# Minibinder design against a DUF4864 domain-containing protein from Comamonadaceae

Target sequence: MKTSSTLPSLFACHLAQWLAAALAAFMLWGPAQASPLSSDDEKGVRAVVEGQLAALARDDARAAFSFAAPNVRRTVGSAAQFMEMVRRNYPAIYRPASAAFLKPEDHHGQVLQRVQLMDDDGNAWLAFYSLQRQKDKTWRITGCQVVPNKGRMA

Starting binder: QKLKKGKALFFSKKDGHYNFFFAFDDDDDDDDDDALEKAARQFLEFRSIVKKELGGDIEITEDQIKEVKELLRQ

Here is the predicted structure of the unmutated complex.
């Protein structure tokens, strides 16, 4: 019985190595947990999104456009083009009947702000805003997507 | 859709009203690979969160990161 009796122990040792490596990788990579925003940052992010929604509702294209990040503004081209894009492609954020803000989340320097929207026809929508802090410490909108909120009828 | 225009990504899904854009700041002096990778990961993370809301499950892959980086470089 020179070598055969050690195979189960060697196999168990290799399995433990794989389990330890998997746990270490999980700990290093981990689920992307949102970091808590400070109260001031949460208020700042919300104020930007609320400001844009209010500007859209009063047809103030220039004000609504000013909340977008500089590179978003350059890509869109003008405030008038921005307003036309919103009215055509994001009607639920143009003039929602209601807006309810969920808790914002920080994802690696990108803040995601979800807003539950209701349109005039009673349809529910969920808007996802991406924001980044600018070099001057202000917040700007870097992305937006609106999806139907079919699972949230209440 | 139109994938490159001033370092922004656009796409649209008309039947689901899925329209968005994600922008990369091209004013940075270090337009190197690290800045592009950060932008690509931020875009894919945003897309993954939205897809989860739709009942999908999307894993971010290295191939997707390479694809988005190439789109941002153009």

All structures and binding outcomes here come from computed models of the complex, not from measurements.

## F10Q, N19Y and D25T

In the starting binder, strand residue F10 rests on target T75, loop residue N19 hydrogen-bonds to target N89 and Y90, and loop residue D25 grazes target N71. Swapping all three leaves predicted binding about level. Q10 keeps little contact with T75, Y19 loses the bond to N89, and T25 stays peripheral. The starting sequence remains the working design.

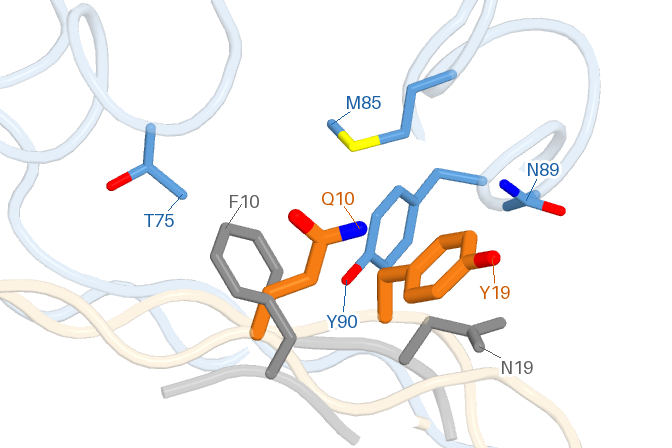
N19Y and F10Q near target T75, N89 and Y90, with old side chains gray, new ones orange and target residues blue. Throughout, dashed lines are the polar contacts of just the one model drawn; a bond that most other predictions lack is treated as absent in the text.

## Y18E

Binder loop residue Y18 lies against target V147 and P148. Glutamate here is predicted to boost binding greatly and enters the working design. E18 only brushes target Q145, but binder H17 now meets P148, and binder F21 and R47 gain hydrogen bonds to target Y90 and Q145, respectively. Removing the ring may let the surrounding residues seat better.

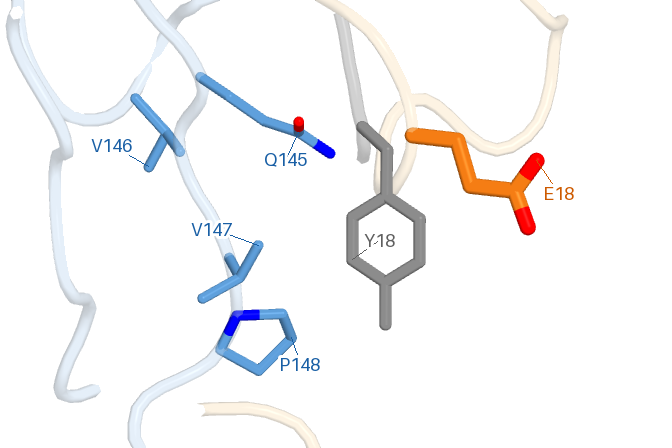
Y18E beside target Q145, V147 and P148.

## D26L

D26, in the binder's acidic loop, forms a salt bridge with target R74. The leucine variant is a better predicted binder and is carried forward. L26 has no lasting target contact, while the backbone of binder H17 gains a hydrogen bond to target Q145, so the benefit is probably indirect.

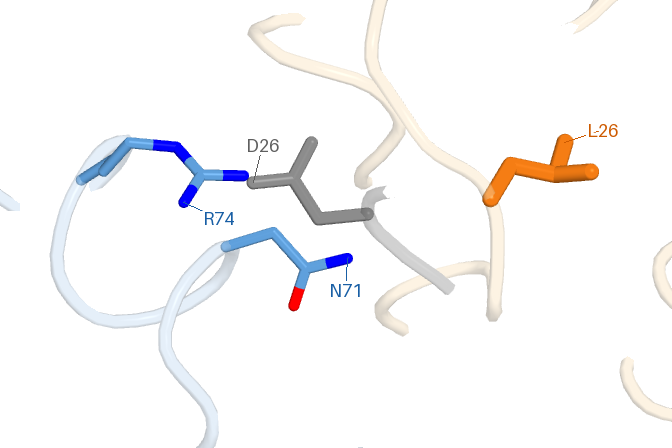
D26L with target N71 and R74.

## K7R, F20L and E53Y

Binder loop residue K7 skims target N71, strand residue F20 contacts target Y90 and Q145, and helix residue E53 leans on target L126 and F128. Together the swaps are predicted to diminish binding and are dropped. Y53 adds contacts with target V147 and N149, but L20 loses the backbone hydrogen bond to Y90, which may outweigh them.

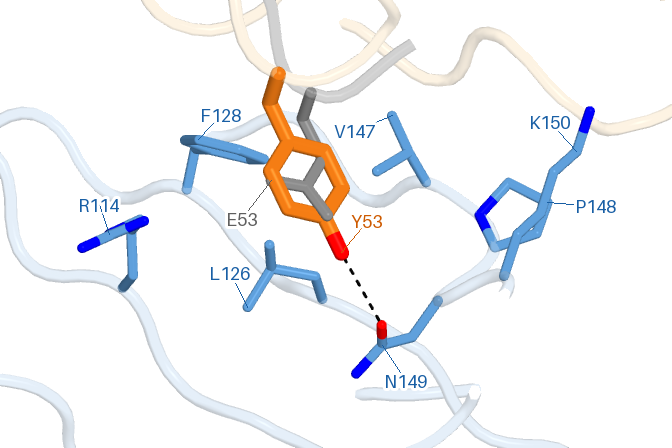
E53Y among target L126, F128, V147 and N149.

## F20L

Binder F20 lies against target Q145 and bonds through its backbone to target Y90. With leucine as the only swap, the variant is a far poorer predicted binder. The Q145 contact survives, but the binder shifts, the bond disappears and binder F21 stops packing against Y90. The ring likely helps position this strand. The milder loss in the preceding variant suggests that K7R, E53Y or both partly compensate.

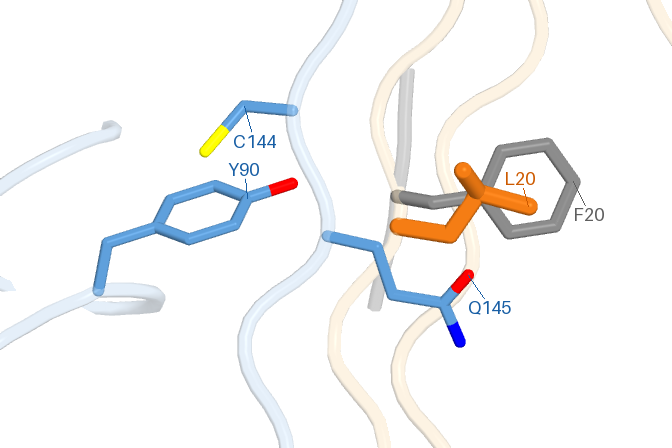
F20L beside target Y90, C144 and Q145.

## K38L

K38, on the binder helix, just reaches target H108. Leucine makes little difference to predicted binding and is not kept. Its contact with H108 is equally faint, consistent with a position at the interface's rim.

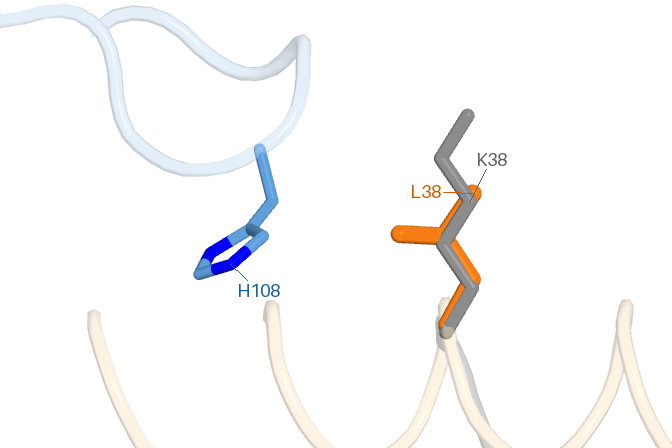
K38L near target H108.

## Q42S

Binder helix residue Q42 hydrogen-bonds to target H108, Q110 and Q132. Predicted binding holds steady with serine, and the working design retains glutamine. S42 bonds only to Q110, so the longer side chain's wider network appears dispensable.

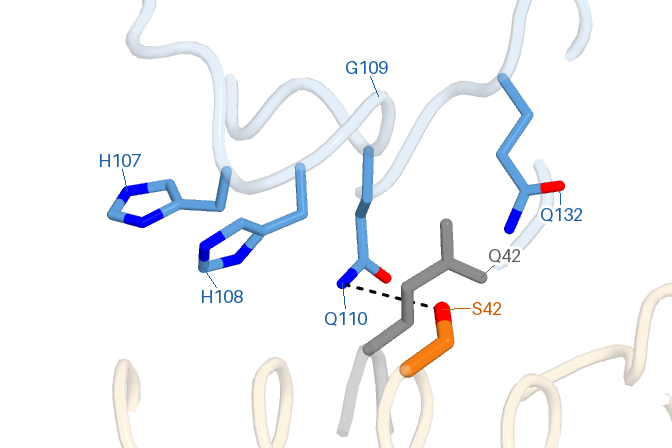
Q42S with target H108, Q110 and Q132.

## F22A

F22, on the binder's second strand, lightly touches target Q110, S130, T142 and G143. Trimming it to alanine is predicted to diminish binding sharply. The binder shifts, and its F10 comes away from target T75 and V76. Despite its sparse contacts, the ring may fill space that supports the bound arrangement.

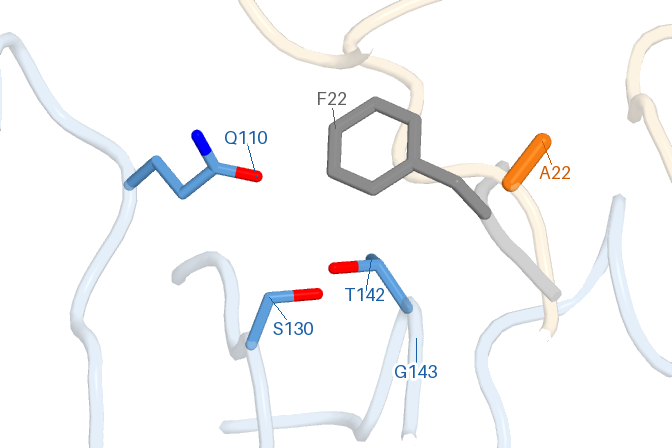
F22A facing target Q110, S130, T142 and G143.

## A23L

Binder strand residue A23 pairs backbone to backbone with target T142. Leucine gives a poorer predicted binder, even though it preserves the pairing and adds contacts with target N71 and V72. The contacts do not explain the loss, though a bulky side chain might strain the fit.

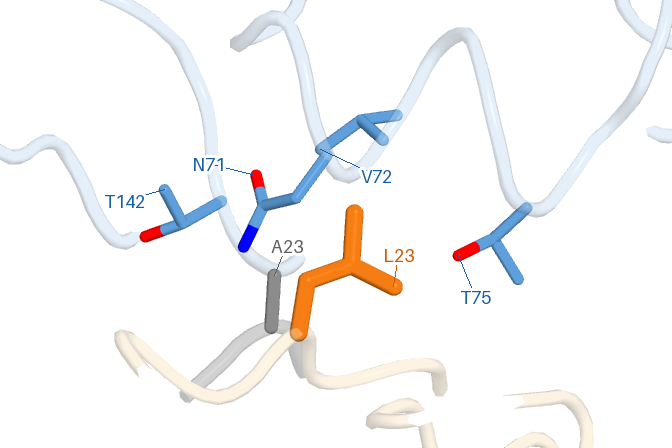
A23L near target N71, V72 and T142.

## V50I

On the binder helix, V50 sits against target F128 and Q145. The swap to isoleucine is predicted to diminish binding. I50 keeps both partners, but binder H17 loses its bond to Q145 and binder F46 leaves target L112. The extra methyl group may crowd an already snug site.

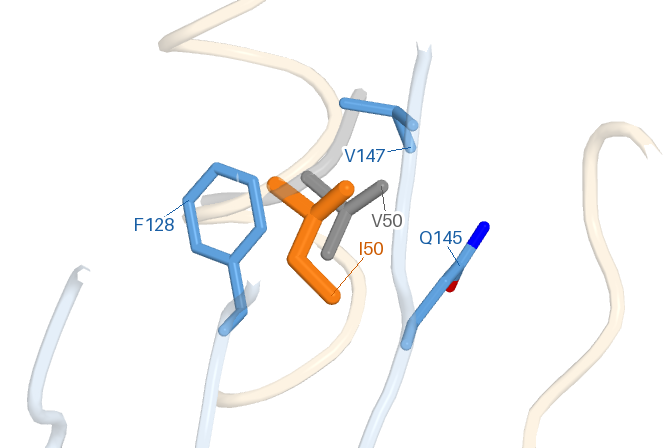
V50I against target F128, Q145 and V147.

## K7Q, F21L and F46N

Binder K7 is marginal near target N71, whereas strand residue F21 nestles among target V72, M85 and Y90, and helix residue F46 covers target L112, F128 and S130. This variant is a far poorer predicted binder. It cannot be placed reliably on the target, so its contacts are unknown. Losing two well-packed rings is the likely cause, though the swaps are not separated here.

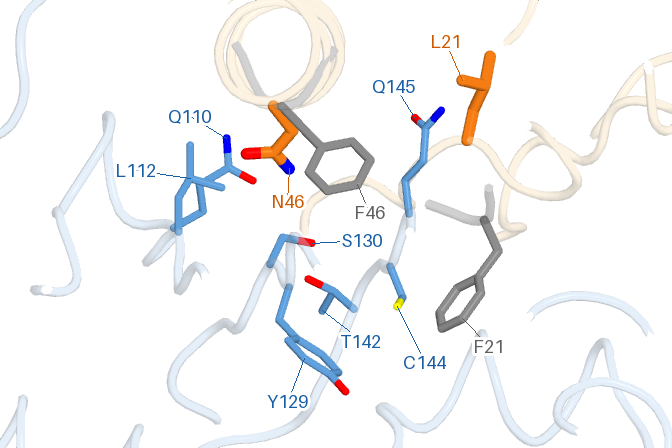
F21L and F46N laid onto the earlier design's pose, near target L112, S130 and C144.

## A23S

Binder A23 touches target T142 as well as pairing with its backbone. Serine is about neutral for predicted binding, so alanine stays. S23 maintains the pairing and meets target N71. Alongside the leucine result, this suggests that size matters more here than polarity.

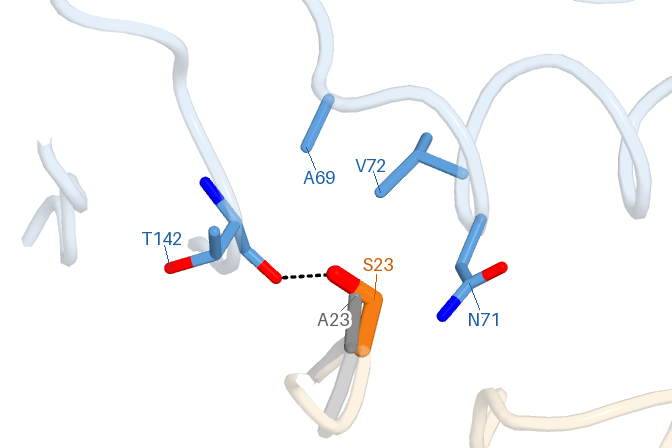
A23S beside target N71, V72 and T142.

## K5H, D25R and D28L

In the binder's loops, K5 grazes target T75, D25 rests on target Q132, and D28 skims target R74. The combination is predicted to diminish binding. H5 and L28 find no stable partner, and R25 trades Q132 for a faint contact with target N71. Reduced negative charge near R74 could contribute, but no single swap can be blamed.

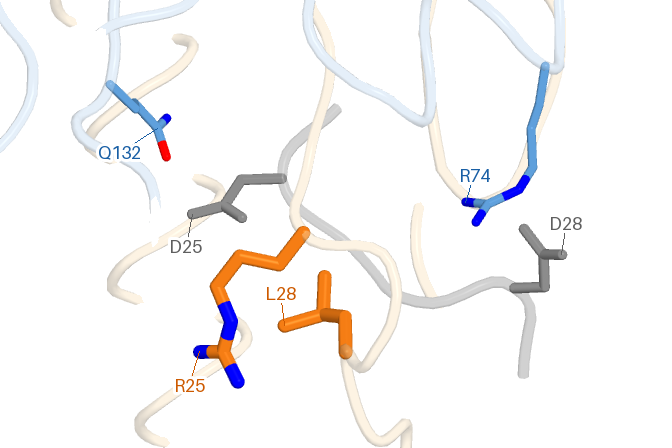
D25R and D28L with target R74 and Q132.

## E45T

Binder helix residue E45 hydrogen-bonds to target H108. The threonine variant is a comparable predicted binder and is not adopted. T45 lies against target H107 instead, suggesting that the H108 bond is replaceable.

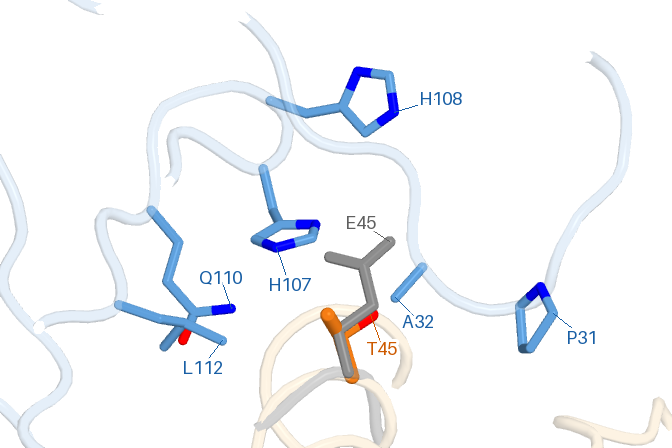
E45T near target H107 and H108.

## D25L

Binder D25 contacts target Q132 from the acidic loop. Leucine here makes a poorer predicted binder. It still reaches Q132, but binder H17 and V50 lose their contacts with target Q145. This polar edge may be ill suited to a hydrophobic side chain.

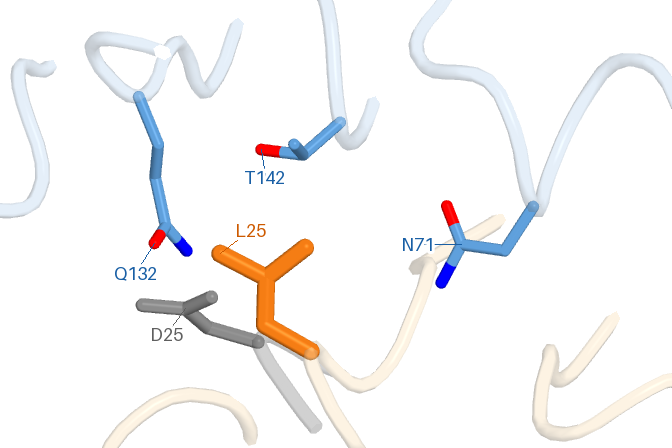
D25L among target N71, Q132 and T142.

## F21V

Binder F21 fills a site lined by target V72, M85, Y90 and T142 through C144. Valine is predicted to diminish binding severely. The backbone hydrogen bonds to Y90 and C144 persist while the packing vanishes, which points to the ring itself as a main anchor.

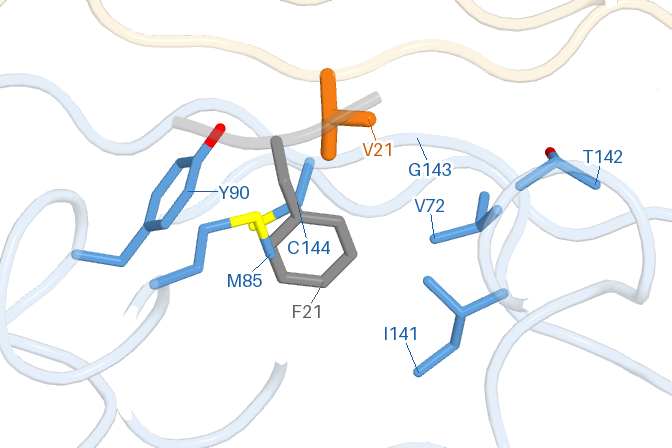
F21V surrounded by target V72, M85, Y90 and C144.

## K5R

Binder loop residue K5 makes only glancing contact with target T75. Predicted binding is essentially unchanged with arginine, and lysine stays. R5 has no consistent target partner, so this side chain probably contributes little.

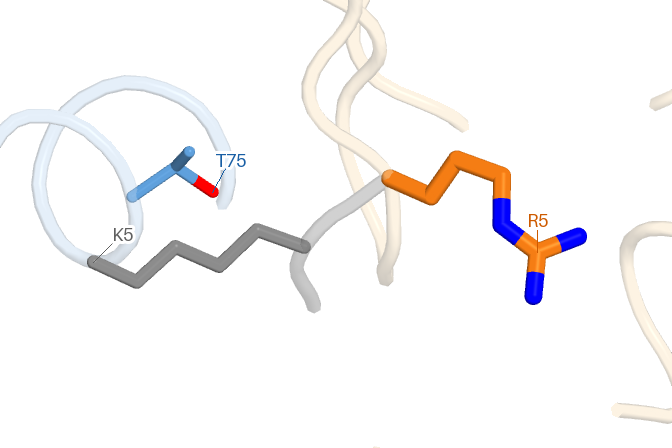
K5R near target T75.

## K7R, F22Y and E45A

Binder K7 brushes target N71, F22 sits loosely by target Q110 and S130, and E45 bonds to target H108. These swaps together are predicted to boost binding and join the working design. Y22 settles against Q110 and S130 and hydrogen-bonds to Q110, A45 meets target H107, and R7 remains marginal. Binder R41 and I49 also gain contacts with target H108 and R114, respectively. Keeping the ring while adding a hydroxyl is a plausible source of the gain, but no variant isolates it.

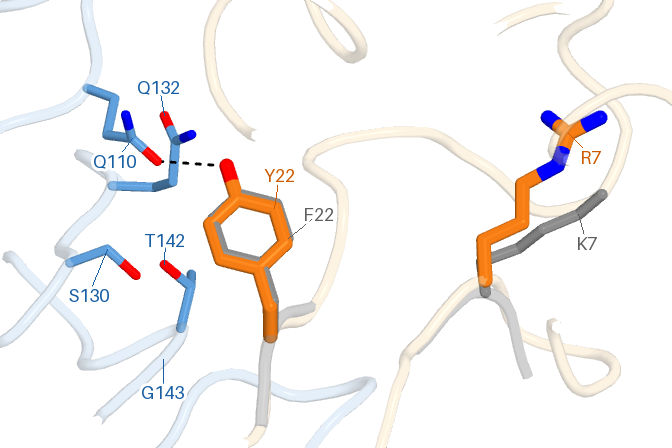
F22Y and K7R with target Q110, S130 and T142.

## The final design and what the target wants

The best design carries K7R, Y18E, F22Y, D26L and E45A, and is a far better predicted binder than the start.

Final sequence: QKLKKGRALFFSKKDGHENFFYAFDLDDDDDDDDALEKAARQFLAFRSIVKKELGGDIEITEDQIKEVKELLRQ

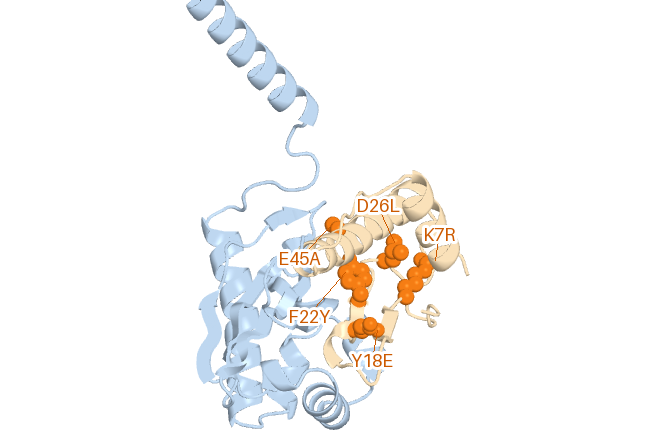
The final complex, with the target pale blue, the binder pale orange and side chains that differ from the start as orange spheres.

The predictions favor a binder strand that pairs with target T142 and C144 and carries consecutive aromatic residues: F20 against target Q145, F21 among target V72, M85 and Y90, and a ring at 22 toward target Q110 and S130. A small residue, alanine or serine, should follow at 23. Alongside, binder F46, I49, V50 and L54 cover the hydrophobic surface around target L112, F128 and V147, with valine preferred to isoleucine at 50.

In the binder's loops, the models prefer glutamate to tyrosine at 18, leucine to aspartate at 26, and aspartate to leucine at 25. Binder positions 5, 38, 42 and 45 tolerate the single swaps tried. Above all, the predictions argue against shrinking the aromatic side chains at 20 to 22, and after that against adding bulk at 23 or 50.